User: The target is the large ribosomal RNA subunit accumulation protein YceD from Methylococcales, possibly just one domain of it: MVYRYHSRIMVEHLPERIDPLALAEKRRQFKGSLPLSQLVRLQEVLLNPDGLVRFELKFGKVGKLSMVTGYVEAELELQCQCCLGPIAWLVSNQVKLAVVSSIDEADLLPESCDPLLLEEETISLADILQEELLLAIPSIPQHGQCDASAAPREELAQTPDTPKRPNPFAVLAEMKK

The starting design is a 78-residue minibinder: GKNYIKAKKRVYLGDKIYYVKFLDNGVRLYVFTDKNSIKKYTYPLKDSELYYDKKTKKYYLEFYDKFGQLIELELNLQ

Computed backbone of the complex, before any changes:
Amino acid sequence: MVYRYHSRIMVEHLPERIDPLALAEKRRQFKGSLPLSQLVRLQEVLLNPDGLVRFELKFGKVGKLSMVTGYVEAELELQCQCCLGPIAWLVSNQVKLAVVSSIDEADLLPESCDPLLLEEETISLADILQEELLLAIPSIPQHGQCDASAAPREELAQTPDTPKRPNPFAVLAEMKK
Amino acid sequence: GKNYIKAKKRVYLGDKIYYVKFLDNGVRLYVFTDKNSIKKYTYPLKDSELYYDKKTKKYYLEFYDKFGQLIELELNLQ
């Protein structure tokens, strides 16, 4: 069911593709909502395709960095992997992205910034929102009261060669040989 | 050089892609489901475990995520 009052207004304000660098130069901002039904990858984990993500994305510059700041909010209906019933998962997250062209540039960002990797001039606005939502949910949704012993029934083979907690650098040095 | 290791979940359904960089006292993860949006996490070494599975002949990195769930990554070393 499409909520005529909100979906009509939001569709008129939402470009499908954006140029984050140009928007940052112009200090543009978007505030609105998008139907969750447009987020195809997110729909694979939702019990209920209905609903909206609400967001505000402000584009601007901080020094030489092109930044996207704001928020995303959504109520996602996930399936508990223990009891198979619904979970109402609330997302209310700040967005603070810095536009970068490589992972090496991302590594130089302050810890408070997440990278937005831009390999082309434009990116889908919906993809930005979808990625934020997908990364805001657990891989195995479940109620806090569900018995963890009932979760995966497949017996995990305990590897007899599981080492002590090694220093990853020591292991990496051995691998380079 | 660049010391990033591509990784994927060993057991989980899903399309999340991980790049792993080992630090002196920790592990840095870059996580995304598409090339365009990335989350960056840094974990101290004590909250992770690296092991070798003789059957698969691969290294795996285990850690607990922010939801308290055990994540196991298969490291793609070459």
């Amino acid at each position: 069911m499409v909520y005529r009052y909100h979906s009509r207004i939001m569709v008129e304000h939402l470009p499908e593709r954006i140029d984050p660098l140009a928007l940052a130069e112009k200090r543009r901002q978007f505030k609105g909502s998008l139907p969750l039904s447009q987020l195809v990858r997110l729909q694979e984990v939702l019990l209920n395709p209905d609903g909206l993500v609400r967001f505000e994305l402000k584009f601007g510059k901080v020094g030489k960095l092109s930044m996207v700041t704001g928020y995303v909010e959504a109520e996602l209906e996930l399936q508990c992997q223990c009891c198979l019933g619904p979970i109402a998962w609330l997302v209310s997250n700040q967005v603070k992205l810095a536009v970068v062209s490589s992972i090496d540039e991302a590594d130089l960002l302050p810890e408070s910034c997440d990278p937005l990797l831009l390999e082309e001039e434009t990116i889908s606005l919906a993809d930005i929102l979808q990625e934020e939502l997908l990364l805001a949910i657990p891989s195995i949704p479940q109620h806090g009261q569900c018995d963890a012993s009932a979760a995966p029934r497949e017996e995990l083979a305990q590897t007899p060669d599981t080492p002590k907690r090694p220093n990853p650098f020591a292991v990496l040095a051995e691998m380079k040989k | 050089g660049k010391n990033y290791i591509k990784a994927k979940k060993r057991v989980y359904l899903g399309d999340k892609i991980y790049y792993v960089k080992f630090l002196d006292n920790g592990v840095r993860l870059y996580v995304f489901t598409d090339k365009n949006s990335i989350k960056k996490y840094t974990y101290p070494l004590k909250d992770s475990e690296l092991y070798y599975d003789k059957k698969t002949k691969k290294y795996y990195l285990e850690f607990y995520d922010k939801f308290g769930q055990l994540i196991e990554l298969e490291l793609n070393l070459q």

Where does it sit?

Reply: Its strands and loops lie across the target's helical residues Ile103, Asp107, Glu131 and Leu135, the strand from Asp114 to Leu117, and the loop from Ile137 to Ile140. The site mixes acidic side chains, hydrophobic patches and exposed backbone. All complexes here are computer models, and every binding outcome is a prediction drawn from them, not a measurement.

User: Binder Phe32, on a strand, only grazes target Glu131. What does phenylalanine 32 to arginine do?

Reply: It scores above the start and becomes the running best. The arginine merely brushes target Leu117 and Glu119, but the binder shifts. Its Tyr12 pairs backbones with target Ser139 and its Leu13 meets target Leu134, while a salt bridge to target Arg41 is lost. The benefit may come from this repositioning.

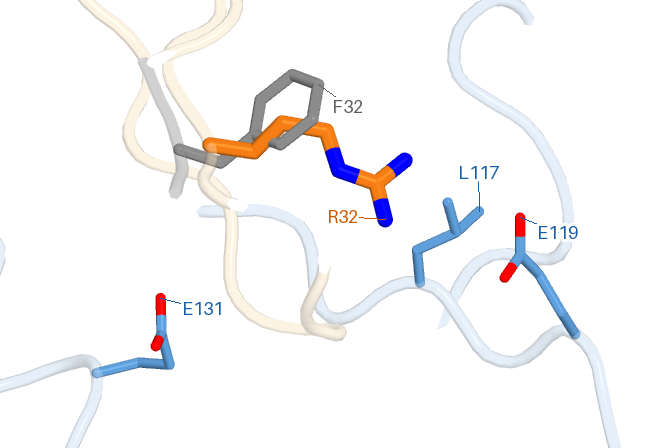
Phenylalanine 32 to arginine, with the old side chain gray, the new one orange, and target Leu117, Glu119 and Glu131 blue. In every panel, a dashed line is a polar contact in that particular model; a bond that most other predictions lack is treated as absent in the text.

User: Binder Gln69 hydrogen-bonds to the backbone of target Ser139 and Ile140 and rests against Ile140. How about glutamine 69 to asparagine?

Reply: That design comes out far behind in the prediction, with no reliable placement on the target. Asparagine keeps the amide but is one carbon shorter, so it probably cannot reach that backbone.

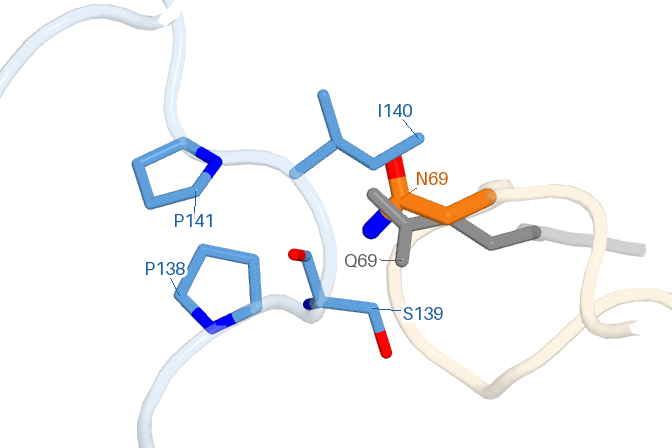
Glutamine 69 to asparagine, with target Pro138, Ser139, Ile140 and Pro141.

User: In a binder loop, Thr33 hydrogen-bonds to target Arg41 and Glu131 and leans on Glu131. What about threonine 33 to valine?

Reply: It scores far above the running best and is carried forward. Valine lies against target Glu131, Leu134 and Leu135, and its backbone bonds to Arg41. Binder Asn36 also gains a backbone bond to Glu131. Trading a hydroxyl for a methyl keeps the shape and likely suits the two leucines better.

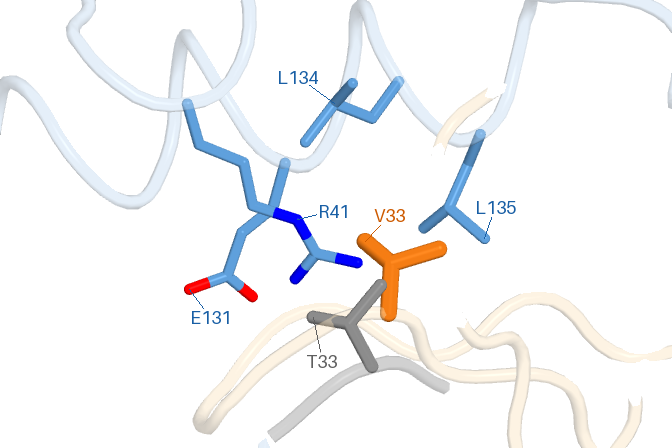
Threonine 33 to valine, with target Arg41, Glu131, Leu134 and Leu135.

User: Binder Tyr30, on a strand, covers target Ile103, Ala106 and Pro115 and hydrogen-bonds to Asp107. And tyrosine 30 to valine?

Reply: The mutation is predicted to be very harmful, and the model finds no convincing binding position. Valine is probably too small to span that hydrophobic patch, and it has no hydroxyl for the aspartate.

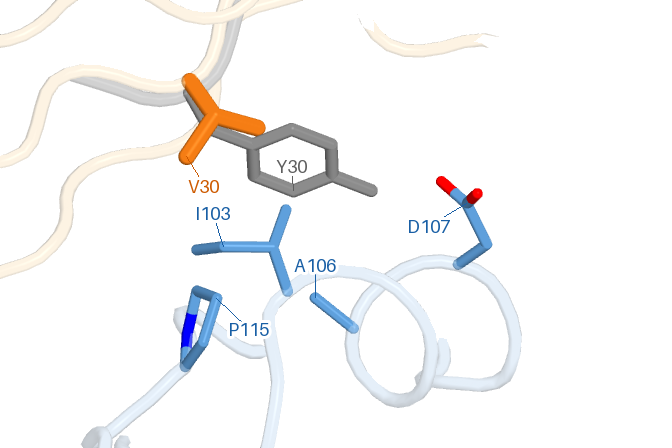
Tyrosine 30 to valine, overlaid on the earlier pose, with target Ile103, Ala106, Asp107 and Pro115.

User: Binder Tyr64 has no consistent contact with the target. What happens with tyrosine 64 to arginine?

Reply: It scores about level, so the running best stands. The arginine sits near target Arg153, but the like charges carry no evident cost, perhaps because they lie outside the main site.

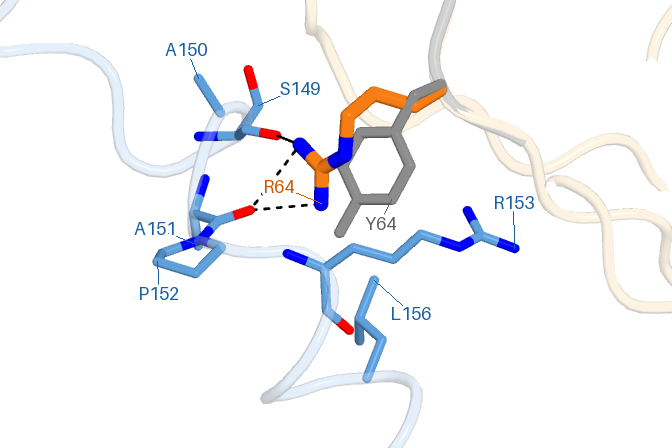
Tyrosine 64 to arginine, with target Pro152, Arg153 and Leu156.

User: Binder Lys40 hydrogen-bonds to the backbone of target Pro110 and Cys113, touches Glu111, and bonds to Asp114 through its own backbone. How does lysine 40 to glutamine fare?

Reply: It scores below the running best. Glutamine keeps the bonds to target Cys113 and Asp114 but loses Pro110 and Glu111. Lysine's longer reach and positive tip probably fit this acidic loop better.

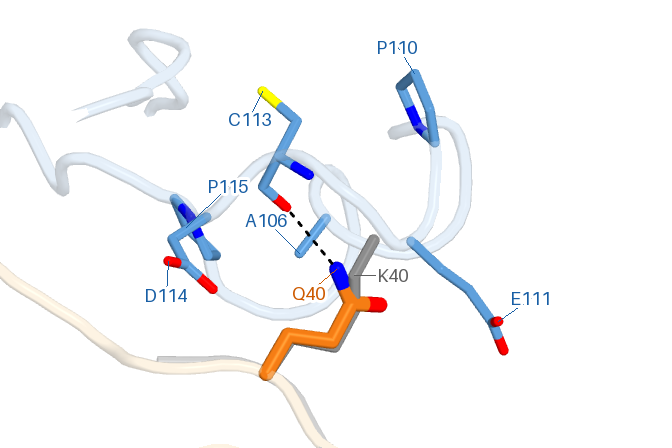
Lysine 40 to glutamine, with target Pro110, Glu111, Cys113 and Asp114.

User: From a binder loop, Phe67 nestles against target Trp89, Ala136, Ile137 and Pro138. What about phenylalanine 67 to isoleucine?

Reply: The prediction puts it far behind. Of those partners, isoleucine keeps only Pro138. Being hydrophobic is apparently not enough where a broad, flat ring can fill the space.

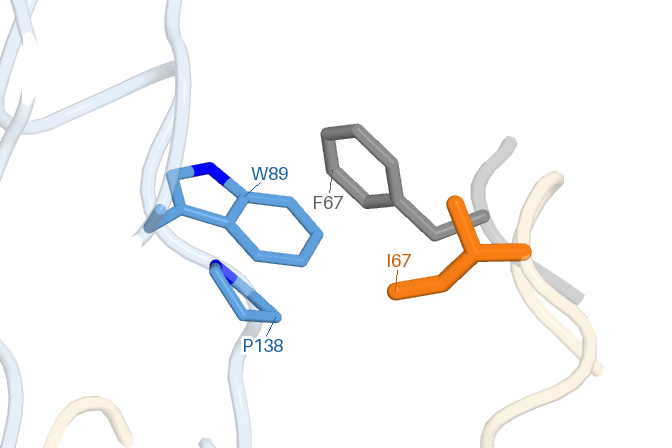
Phenylalanine 67 to isoleucine, with target Trp89 and Pro138.

User: Binder Leu13, also in a loop, touches target Leu134. What does leucine 13 to phenylalanine do?

Reply: It is predicted to be helpful, and this design becomes the running best. Phenylalanine contacts target Val45, Leu134 and Ile137, and its backbone bonds to Arg41. The larger ring seems to fill this hydrophobic patch well enough to outweigh the bonds that binder Tyr12 loses to the backbone of target Gln79 and Ser139.

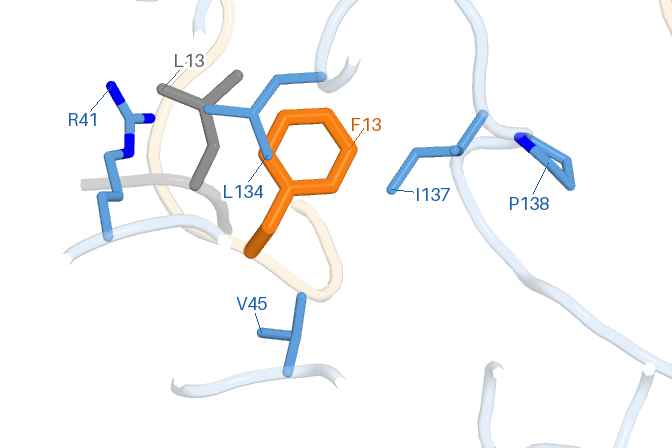
Leucine 13 to phenylalanine, with target Arg41, Val45, Leu134 and Ile137.

User: Binder Val33 lies against target Glu131, Leu134 and Leu135, with a backbone bond to Arg41. With Phe13 now in the binder, what about valine 33 to threonine?

Reply: The reversal comes out behind in the prediction. Threonine recovers its hydrogen bonds to target Arg41 and Glu131 but lets go of both leucines. The swap in either direction suggests that nonpolar packing is worth more here than the hydroxyl's bonds.

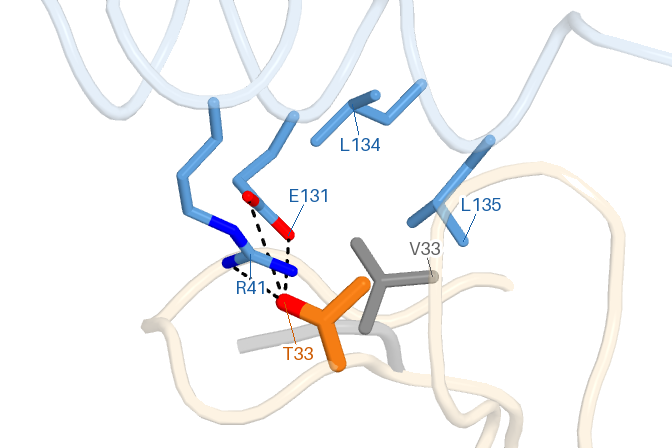
Valine 33 to threonine, with target Arg41, Glu131, Leu134 and Leu135.

User: Binder Lys35, in the same loop, only skims target Leu117 and Glu131. And lysine 35 to asparagine?

Reply: It scores far below the running best. Asparagine actually adds packing and a backbone bond to target Glu131, so the contacts do not explain the drop. Losing a positive charge beside an acidic surface is one possibility.

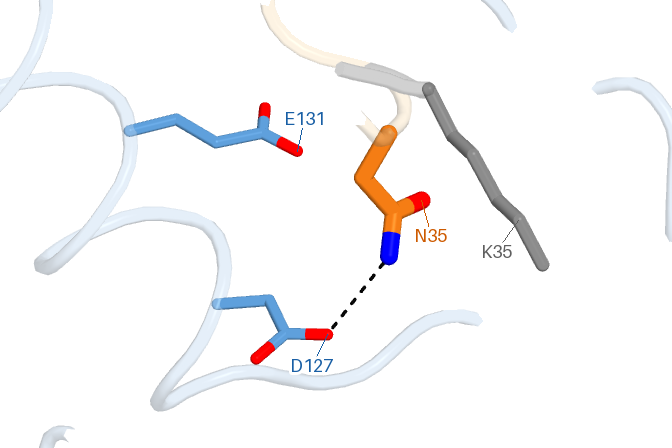
Lysine 35 to asparagine, with target Asp127 and Glu131.

User: Binder Leu77, near the chain's end, has no stable target partner in the running best. What about leucine 77 to serine?

Reply: It is predicted to be harmless, with no gain, so leucine stays. Serine finds no partner either.

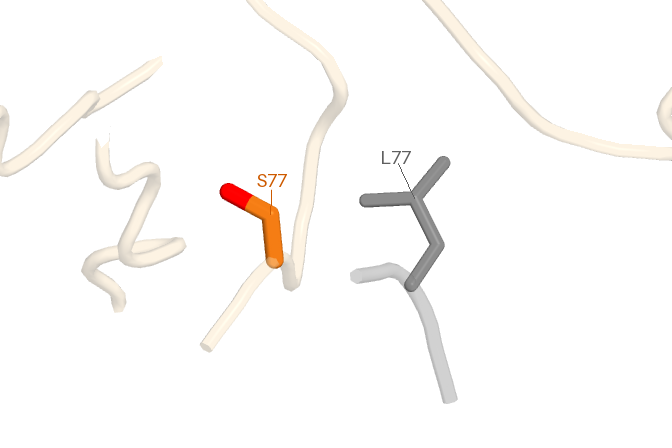
Leucine 77 to serine, with no target residue close enough to draw.

User: Binder Tyr51, on a strand, brushes target Lys164. How about tyrosine 51 to histidine?

Reply: The two designs come out about even in the prediction, and tyrosine remains. Histidine makes no lasting contact, which suggests the light touch on the target contributes little.

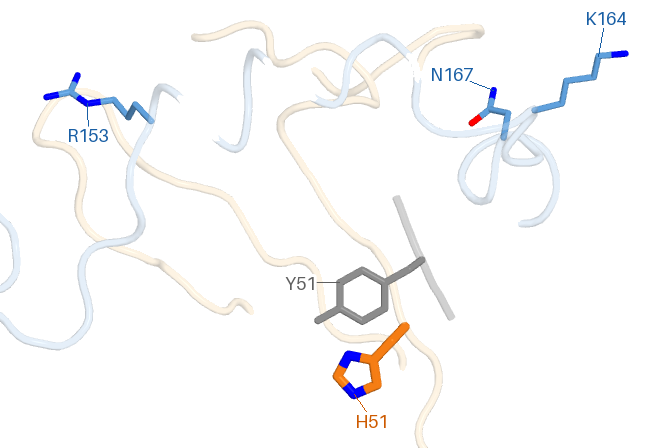
Tyrosine 51 to histidine, with target Arg153, Lys164 and Asn167.

User: Binder Asp24 sits in a loop without a regular target contact. What does aspartate 24 to serine do?

Reply: It scores much the same and is not adopted. Serine also stays clear of the target, so this charge appears dispensable.

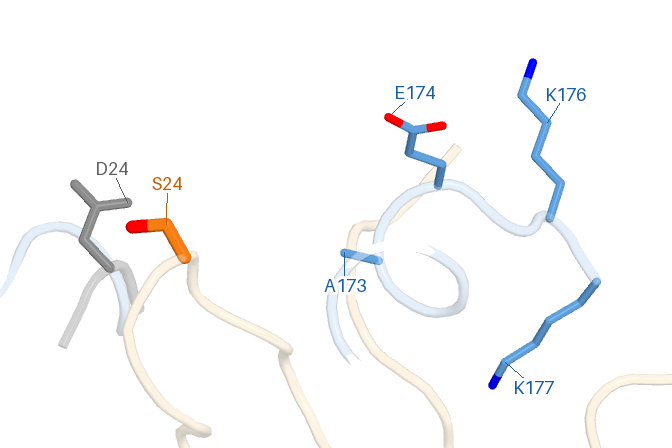
Aspartate 24 to serine, with target Ala173, Glu174, Lys176 and Lys177.

User: Binder Ser37 hydrogen-bonds to target Glu132 and rests on Glu131, which its backbone also bonds to. What about serine 37 to proline?

Reply: This one is predicted to be harmful. Proline touches target Leu97, Leu116, Ile128 and Glu131, but the bonds to the glutamates vanish, and binder Val33 loses its backbone bond to target Arg41. Proline has neither a hydroxyl nor a backbone NH, and its extra packing apparently cannot compensate.

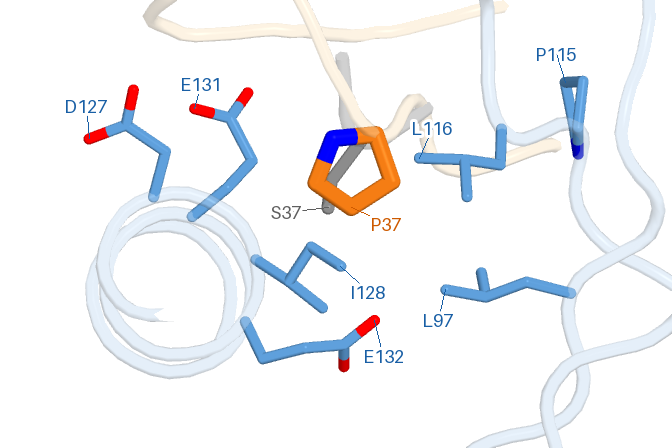
Serine 37 to proline, with target Leu97, Leu116, Ile128, Glu131 and Glu132.

User: Binder Glu49, on a strand, makes glancing contact with target Lys164. And glutamate 49 to lysine?

Reply: The charge reversal is predicted to be neutral, leaving the running best unchanged. The new lysine has no steady partner, so pairing charges with the target's tail seems unimportant here.

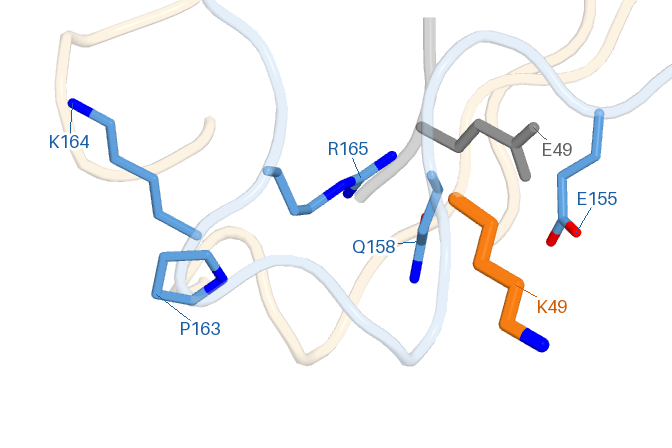
Glutamate 49 to lysine, with target Glu155, Lys164 and Arg165.

User: Binder Asn36 hydrogen-bonds to the backbone of target Leu117 through both side chain and backbone. It also touches Ile123 and makes a backbone bond to Glu131. How does asparagine 36 to proline fare?

Reply: It comes out far behind in the prediction. Proline keeps the backbone pairing with target Leu117 and packs against Leu116, Ile123, Asp127 and Ile128, but forfeits the other hydrogen bonds. Binder Phe13 and Val33 also lose their bonds to target Arg41, so the rigid ring may distort how the loop sits.

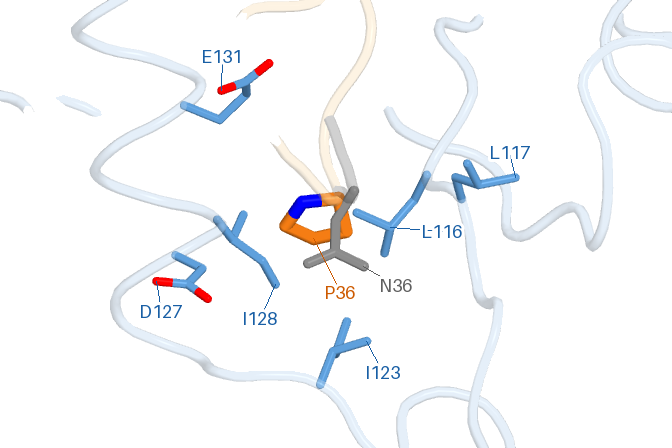
Asparagine 36 to proline, with target Leu116, Leu117, Ile123 and Glu131.

User: Binder Leu77 still lacks a consistent target contact. What about leucine 77 to methionine?

Reply: It scores on a par with the running best and is not kept. Like serine, methionine gains no steady contact, so the position looks tolerant.

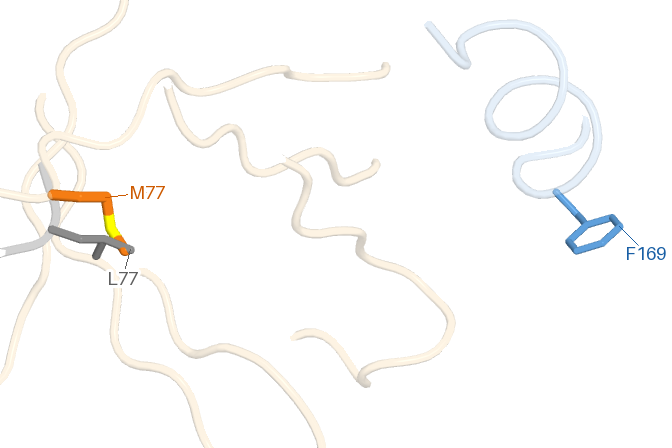
Leucine 77 to methionine, with target Phe169.

User: Binder Ile5, on the first strand, has no persistent target contact. What happens with isoleucine 5 to lysine?

Reply: The mutation is predicted to be severely harmful. Lysine has no target partner either, yet the binder shifts, its Phe13 leaving target Ile137 and its Lys16 losing a bond to target Ser139. Isoleucine may support the binder's own fold, though the contacts cannot establish that.

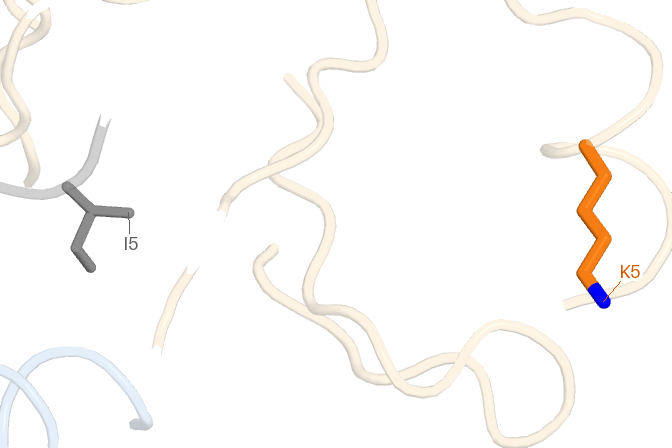
Isoleucine 5 to lysine, with no target residue close enough to draw.

User: Which design is best overall?

Reply: The one combining phenylalanine 32 to arginine, threonine 33 to valine and leucine 13 to phenylalanine. It scores far above the start, and its interface is modelled with confidence: GKNYIKAKKRVYFGDKIYYVKFLDNGVRLYVRVDKNSIKKYTYPLKDSELYYDKKTKKYYLEFYDKFGQLIELELNLQ

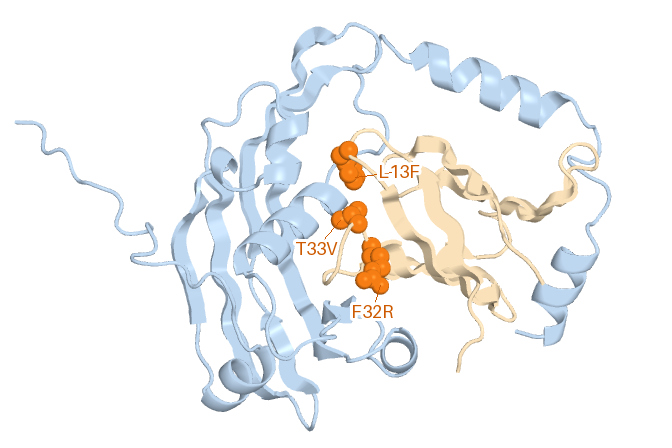
The final complex, with the target pale blue, the binder pale orange, and side chains that differ from the start as orange spheres.

User: What does this target want from a binder?

Reply: The predictions favor well-fitted nonpolar side chains on its hydrophobic patches. That means binder Phe13 and Val33 around target Leu134, binder Phe67 against target Trp89 and Pro138, and binder Tyr30 over target Ile103 and Pro115, with a hydroxyl for Asp107.

They also favor polar groups long enough to reach the target's backbone, as binder Gln69 and Lys40 do, and hydrogen-bond donors at binder Asn36 and Ser37. Binder Arg32 and Lys35 are preferred over the alternatives tried, although their contacts do not show why. Binder Lys21, Arg28 and Lys39 form salt bridges with the target's acidic residues, but no mutation tests them.

The models argue against smaller side chains at binder positions 30, 40, 67 and 69, threonine at 33, proline at 36 or 37, and lysine at 5, even though that position lies off the interface. Binder positions 24, 49, 51, 64 and 77 tolerate the mutations tried but offer no predicted gain.